Client: The target is an HPt domain-containing protein from Alphaproteobacteria: MIDWERVAELRSEIGADGFAEVVELFLDEVEAVVMAMGQKPGKLEDEMHFLKGSALNLGFRDFGAQCQKGEKLAAAGQASEVNLAEILNCYGASKEQFMTRLEEFTTAA

The starting design is a 94-residue minibinder: MLKLITLQMKFVGFLILIIRLIISQPKKLKEYLKEFKKVSKEFLEDIELILYEDDEVSEKDVEMVLGMTKRIFKKLLERNKEKLEKAIEEAKKQ

Predicted complex (target, then binder):
Amino acid sequence: MIDWERVAELRSEIGADGFAEVVELFLDEVEAVVMAMGQKPGKLEDEMHFLKGSALNLGFRDFGAQCQKGEKLAAAGQASEVNLAEILNCYGASKEQFMTRLEEFTTAA
Amino acid sequence: MLKLITLQMKFVGFLILIIRLIISQPKKLKEYLKEFKKVSKEFLEDIELILYEDDEVSEKDVEMVLGMTKRIFKKLLERNKEKLEKAIEEAKKQ
């Protein structure tokens, strides 16, 4: 579900002291998009594209794959076929796993 | 899109750092503001390069990322408002 090698790489680039705050601020923005996705006509492809890139950068591997699938459907004119509930559930599960281990990851360094 | 978001997250990390430096060493405020302007310019130039080089990055993506970055920066300023105001006042006494 989470690519922890990517998470470690990101922490190294940002700096251990600031990492938790960067992640918090970034997830606040990502979550705002997740909670609002599919509500604006014609925006779903852009929303999926943004969420895919955000997910892969944070190491949210499974959530990123779901967003890529949604992006492809929306780009093909099949936005109504995007399973928004499944994407939302994947985000929630990914965030829970990530936050559970984040304290271990940041203190073990 | 990966390059764009990576660049954004590194810039946000820089914003957190520069704010902390201003608060802890307000007498160097001019030096930190110069660095902030330099890094902000580099960030915008790098975004422009990504927009032209990466077929998966559109102007809409850039607008979304810049809007997100601005909101994050505003949140950082709000979180540190009192400490920043104090640091700016101390810097002006020079």

How does it sit?

Consultant: Its first helix lies against the target's L10, V22, F26 and N57. Its third helix covers target L25 and F50, with salt bridges to nearby acidic residues. The structures, and whether a mutation strengthens, weakens or preserves binding, are computed rather than measured.

Client: What does L2→F do in the binder's first helix?

Consultant: It is predicted to stabilize the complex. Phenylalanine keeps leucine's backbone hydrogen bond to target N57 and adds contact with target R6, L56 and N57, probably burying more surface. This variant becomes the working design.

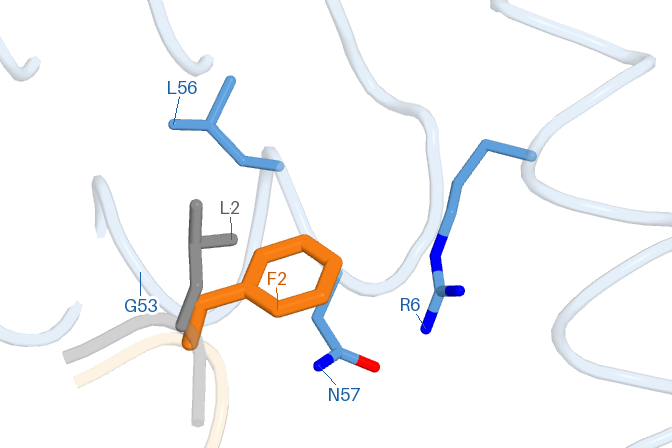
L2→F near target R6, L56 and N57, with the old side chain gray, the new one orange and target residues blue. Throughout, dashed lines are the polar contacts of just the one model drawn; the text counts only contacts that most of the models share.

Client: And K75→N, in the third helix?

Consultant: That is a predicted loss. Lysine rests against target L25 and pairs with target E29, while the shorter, neutral asparagine makes no lasting contact. Reach, charge or both may matter.

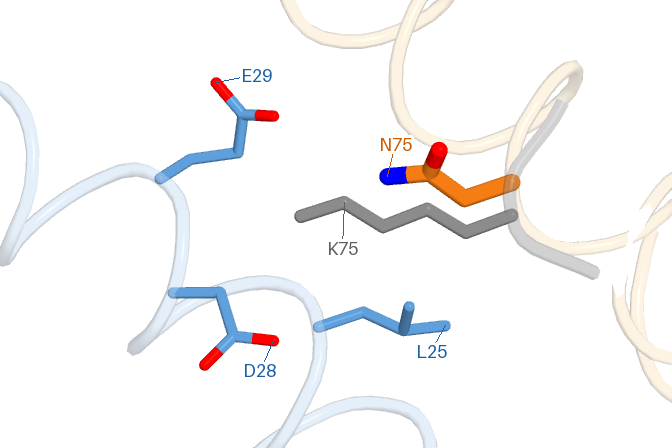
K75→N near target L25, D28 and E29.

Client: What about K75→D?

Consultant: It also underperforms in silico, so lysine stays. Aspartate only grazes target L25 and gives up the E29 salt bridge, and binder R79 loses its bridge to target E21. A negative charge probably suits this acidic patch poorly.

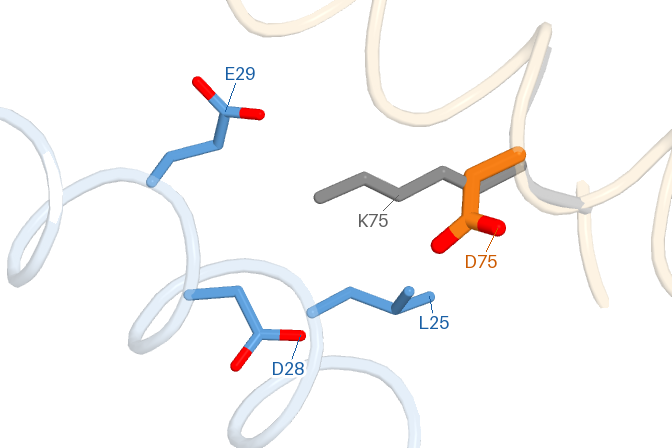
K75→D near target L25, D28 and E29.

Client: How does Q8→E + M9→E + R79→F fare?

Consultant: It is expected to be a far weaker binder. Previously, Q8 touched target F26, M9 sat among target L10, I14, V22, F26 and L58, and R79 bridged target E21 and E24. The variant cannot be placed reliably, so its contacts are unknown. Burying charges and removing salt bridges are both plausible costs, but they cannot be separated.

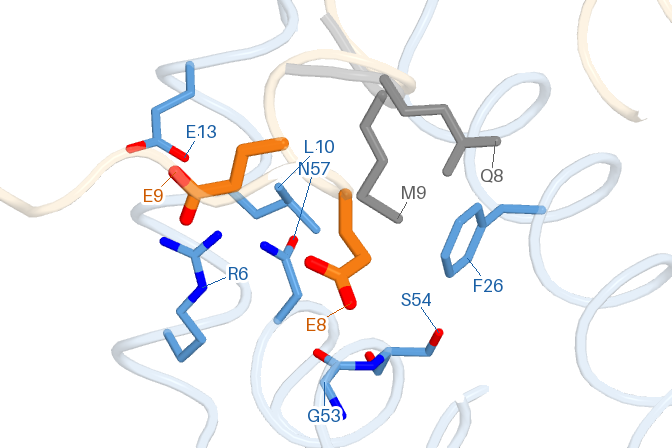
Q8→E and M9→E, with the variant laid onto the earlier design's pose, near target L10, F26 and N57.

Client: Then M9→F alone?

Consultant: The mutation is predicted to be harmful. The ring keeps methionine's neighbours and adds target N57, while binder E56 loses a backbone hydrogen bond to target H49. A rigid ring may fit this hydrophobic patch less comfortably than a flexible chain.

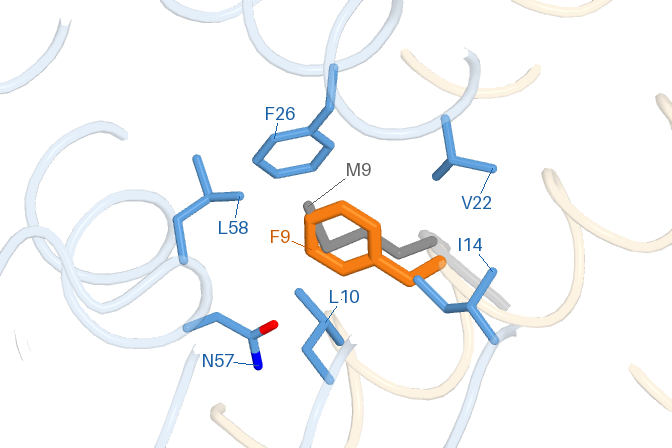
M9→F among target L10, I14, V22, F26, N57 and L58.

Client: What happens with Q8→A?

Consultant: It outperforms the working design in silico and is carried forward. Both side chains touch target F26, but alanine spares that ring a polar amide, which may be the benefit. Nearby contacts also shift: binder V12, for example, trades target V22 for F26, and binder M9 reaches target N57.

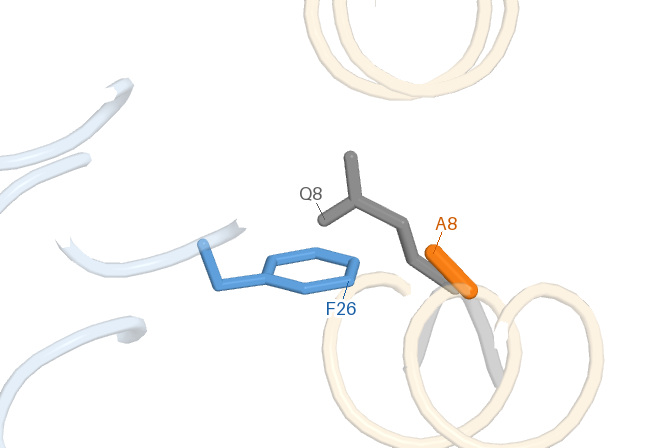
Q8→A beside target F26.

Client: And I72→H in the third helix?

Consultant: Predicted binding is about the same, and isoleucine stays. Histidine keeps the contacts with target L25, F26 and E29 and adds a hydrogen bond to L25's backbone. Binder K75 loses its salt bridge to target E29, possibly offsetting that.

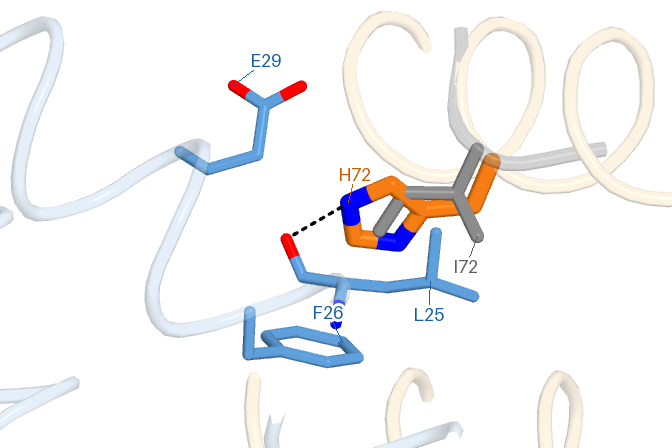
I72→H against target L25, F26 and E29.

Client: What of T6→L + K10→D + I72→Y?

Consultant: Together they give a large predicted loss. Leucine trades threonine's hydrogen bond to target N57 for contact with target E13. Aspartate scarcely reaches E13, which lysine lay against, and may be repelled by it. Tyrosine keeps isoleucine's partners, while binder A8 and V12 lose target F26. No single mutation can be blamed.

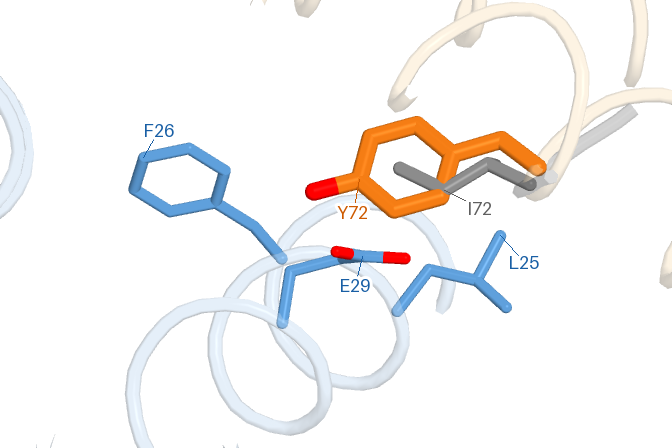
I72→Y against target L25, F26 and E29.

Client: How about F2→W + M64→Q + L76→Y?

Consultant: This variant is predicted to destabilize the complex. Tryptophan keeps target L56 and the backbone hydrogen bond, but leans on target G53 instead of N57. Glutamine still meets target F50, and tyrosine leaves target L25 for E21. Poorer hydrophobic contact could explain it, though the individual effects are unresolved.

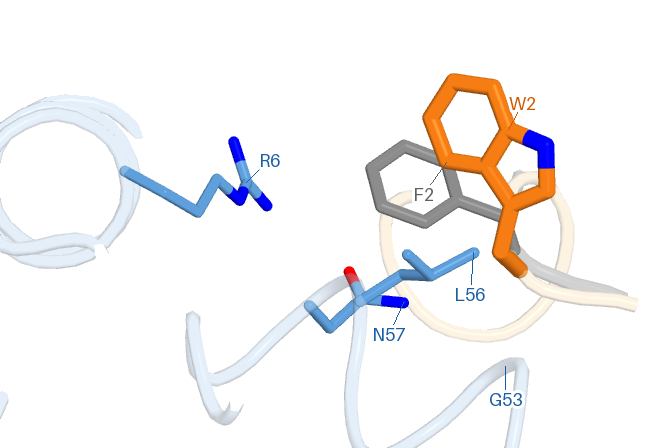
F2→W near target R6, G53, L56 and N57.

Client: What does I16→M do?

Consultant: A weaker binder is expected. Methionine keeps this first-helix position's contacts with target E21 and V22 and adds G18, while binder R20 gains a salt bridge to target D17. The contacts do not explain the loss.

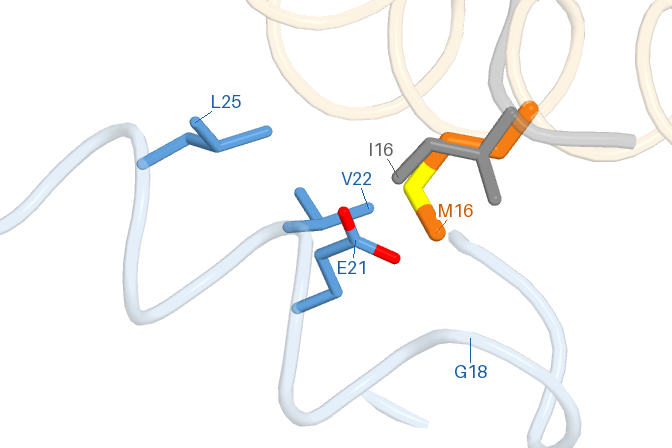
I16→M near target G18, E21, V22 and L25.

Client: And Q25→E?

Consultant: It is predicted to be harmless, but is not adopted. Neither side chain on this binder loop engages the target consistently, which probably explains the indifference.

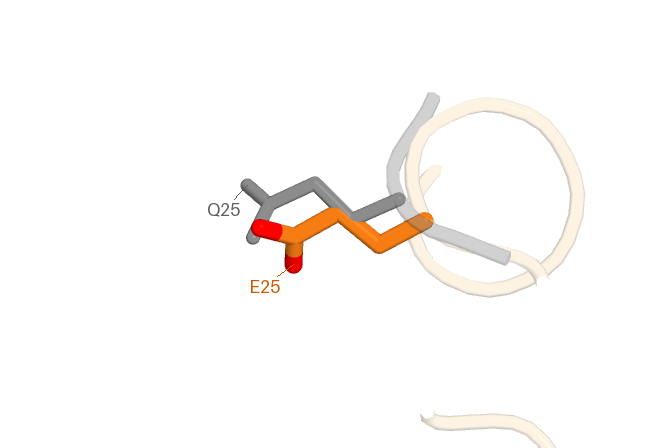
Q25→E, with no target residue close enough to be drawn.

Client: What about M9→G?

Consultant: It underperforms in silico. Without a side chain, glycine only brushes target I14, V22 and F26 and loses L10, N57 and L58, presumably leaving a gap. Binder R20 also loses its salt bridge to target E21.

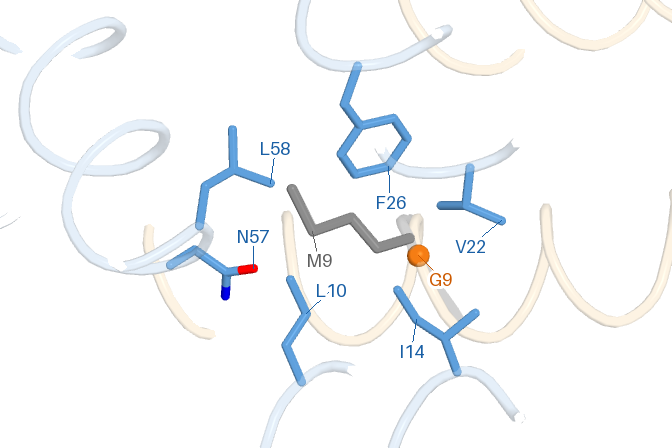
M9→G among target L10, I14, V22, F26, N57 and L58.

Client: How does T6→R + K10→I + M64→R compare?

Consultant: It is a predicted gain, and all three join the working design. Binder R6 exchanges threonine's hydrogen bond to target N57 for a salt bridge with target E13, despite approaching the target's own positive R6. Binder I10 and R64 keep their predecessors' contacts with target E13 and F50, respectively. The new bridge may help, but no variant isolates it.

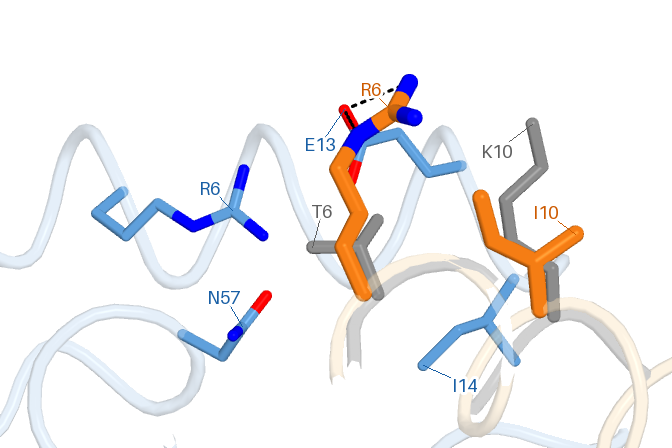
T6→R and K10→I near target R6, E13, I14 and N57.

Client: And E56→D, in a binder loop?

Consultant: It ties with the working design in silico, so glutamate stays. Aspartate makes a backbone hydrogen bond with target H49, which glutamate hardly reaches, while binder M9 loses target I14. The two may cancel.

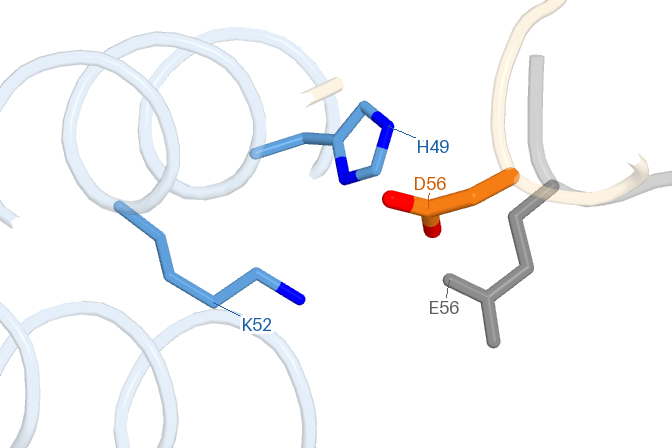
E56→D near target H49 and K52.

Client: What happens with M9→L?

Consultant: Little change in binding is predicted, and methionine is retained. Leucine reaches the same target residues except L58. Given the phenylalanine and glycine results, the site seems to prefer a medium-sized, nonaromatic hydrophobic side chain.

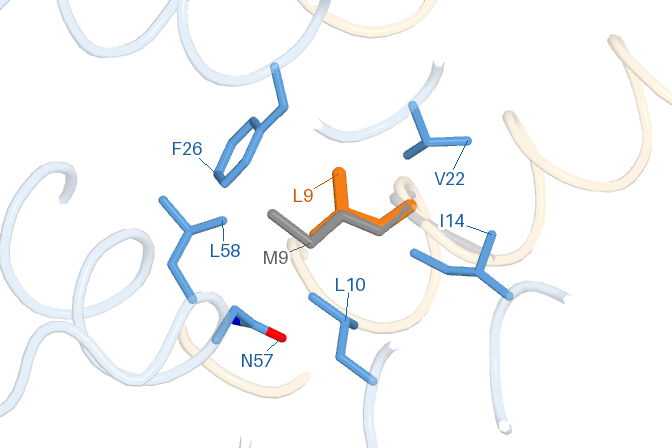
M9→L among target L10, I14, V22, F26, N57 and L58.

Client: How about D61→E, in the third helix?

Consultant: It is predicted to be neutral and is not kept. Both acids hydrogen-bond to target H49. The longer glutamate also rests against it, with no evident benefit.

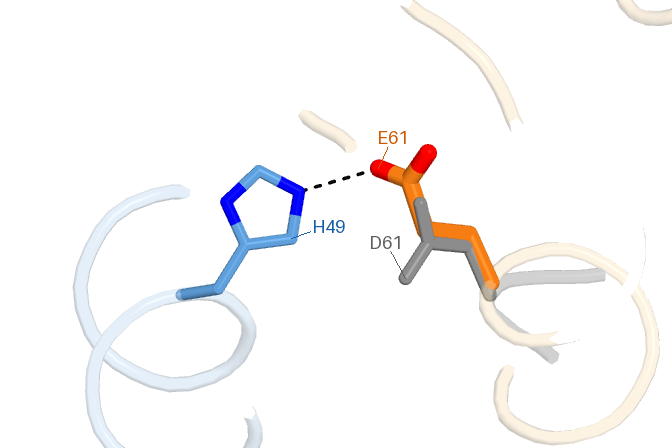
D61→E beside target H49.

Client: And I5→V?

Consultant: Expected binding is essentially unchanged, and isoleucine stays. Valine retains target N57 but loses F50, G53 and S54. The contacts do not show why that costs so little.

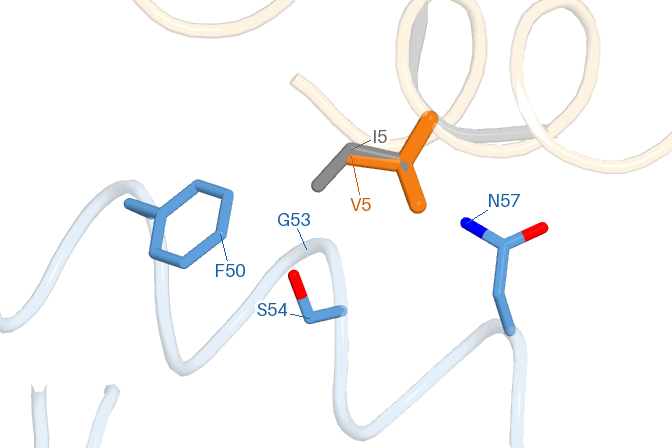
I5→V near target F50, G53, S54 and N57.

Client: What does A8→L do?

Consultant: It is predicted to be harmless, and alanine remains. Leucine likewise touches target F26, though binder V12 and I72 lose that ring. Since a larger residue is tolerated, alanine's advantage over glutamine probably reflects polarity more than size.

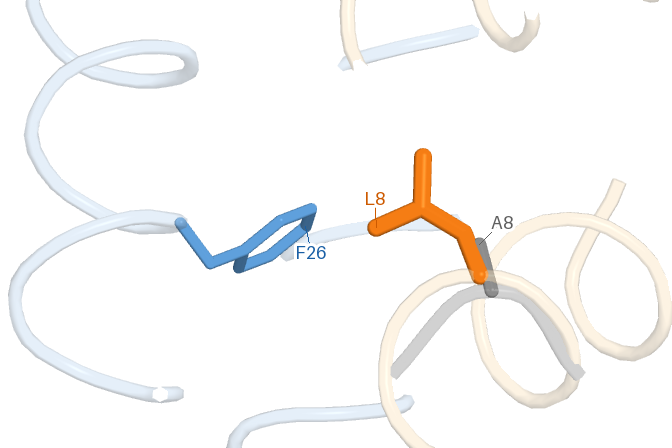
A8→L beside target F26.

Client: Which design comes out best overall?

Consultant: The one carrying L2→F + T6→R + Q8→A + K10→I + M64→R, which has a confidently modelled interface and is expected to be a far stronger binder than the start: MFKLIRLAMIFVGFLILIIRLIISQPKKLKEYLKEFKKVSKEFLEDIELILYEDDEVSEKDVERVLGMTKRIFKKLLERNKEKLEKAIEEAKKQ

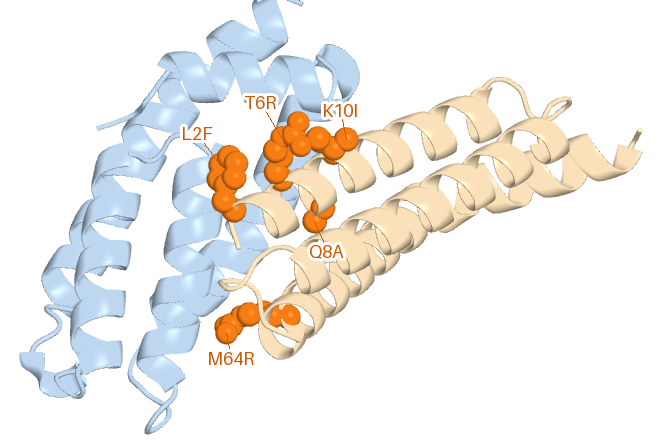
The whole final complex, target pale blue and binder pale orange, with side chains that differ from the start as orange spheres.

Client: So what does this target want from a binder?

Consultant: The predictions favor a hydrophobic centre with charged edges. On the binder's first helix, that means phenylalanine at 2 against target L56 and N57, a nonpolar residue at 8 beside target F26, methionine or leucine at 9, and isoleucine over methionine at 16. Binder R6, I10 and R64 are favored as a set.

On the third helix, binder M68, I72 and L76 cover the target's L25, F26 and F50 patch, while binder R71, K75 and R79 supply positive charge near the target's glutamates. Either acid at binder position 61 serves target H49.

The predictions disfavor glycine or phenylalanine at 9 and asparagine or aspartate at 75. Acids at binder positions 8 to 10 also look risky, though that evidence comes only from combined mutations.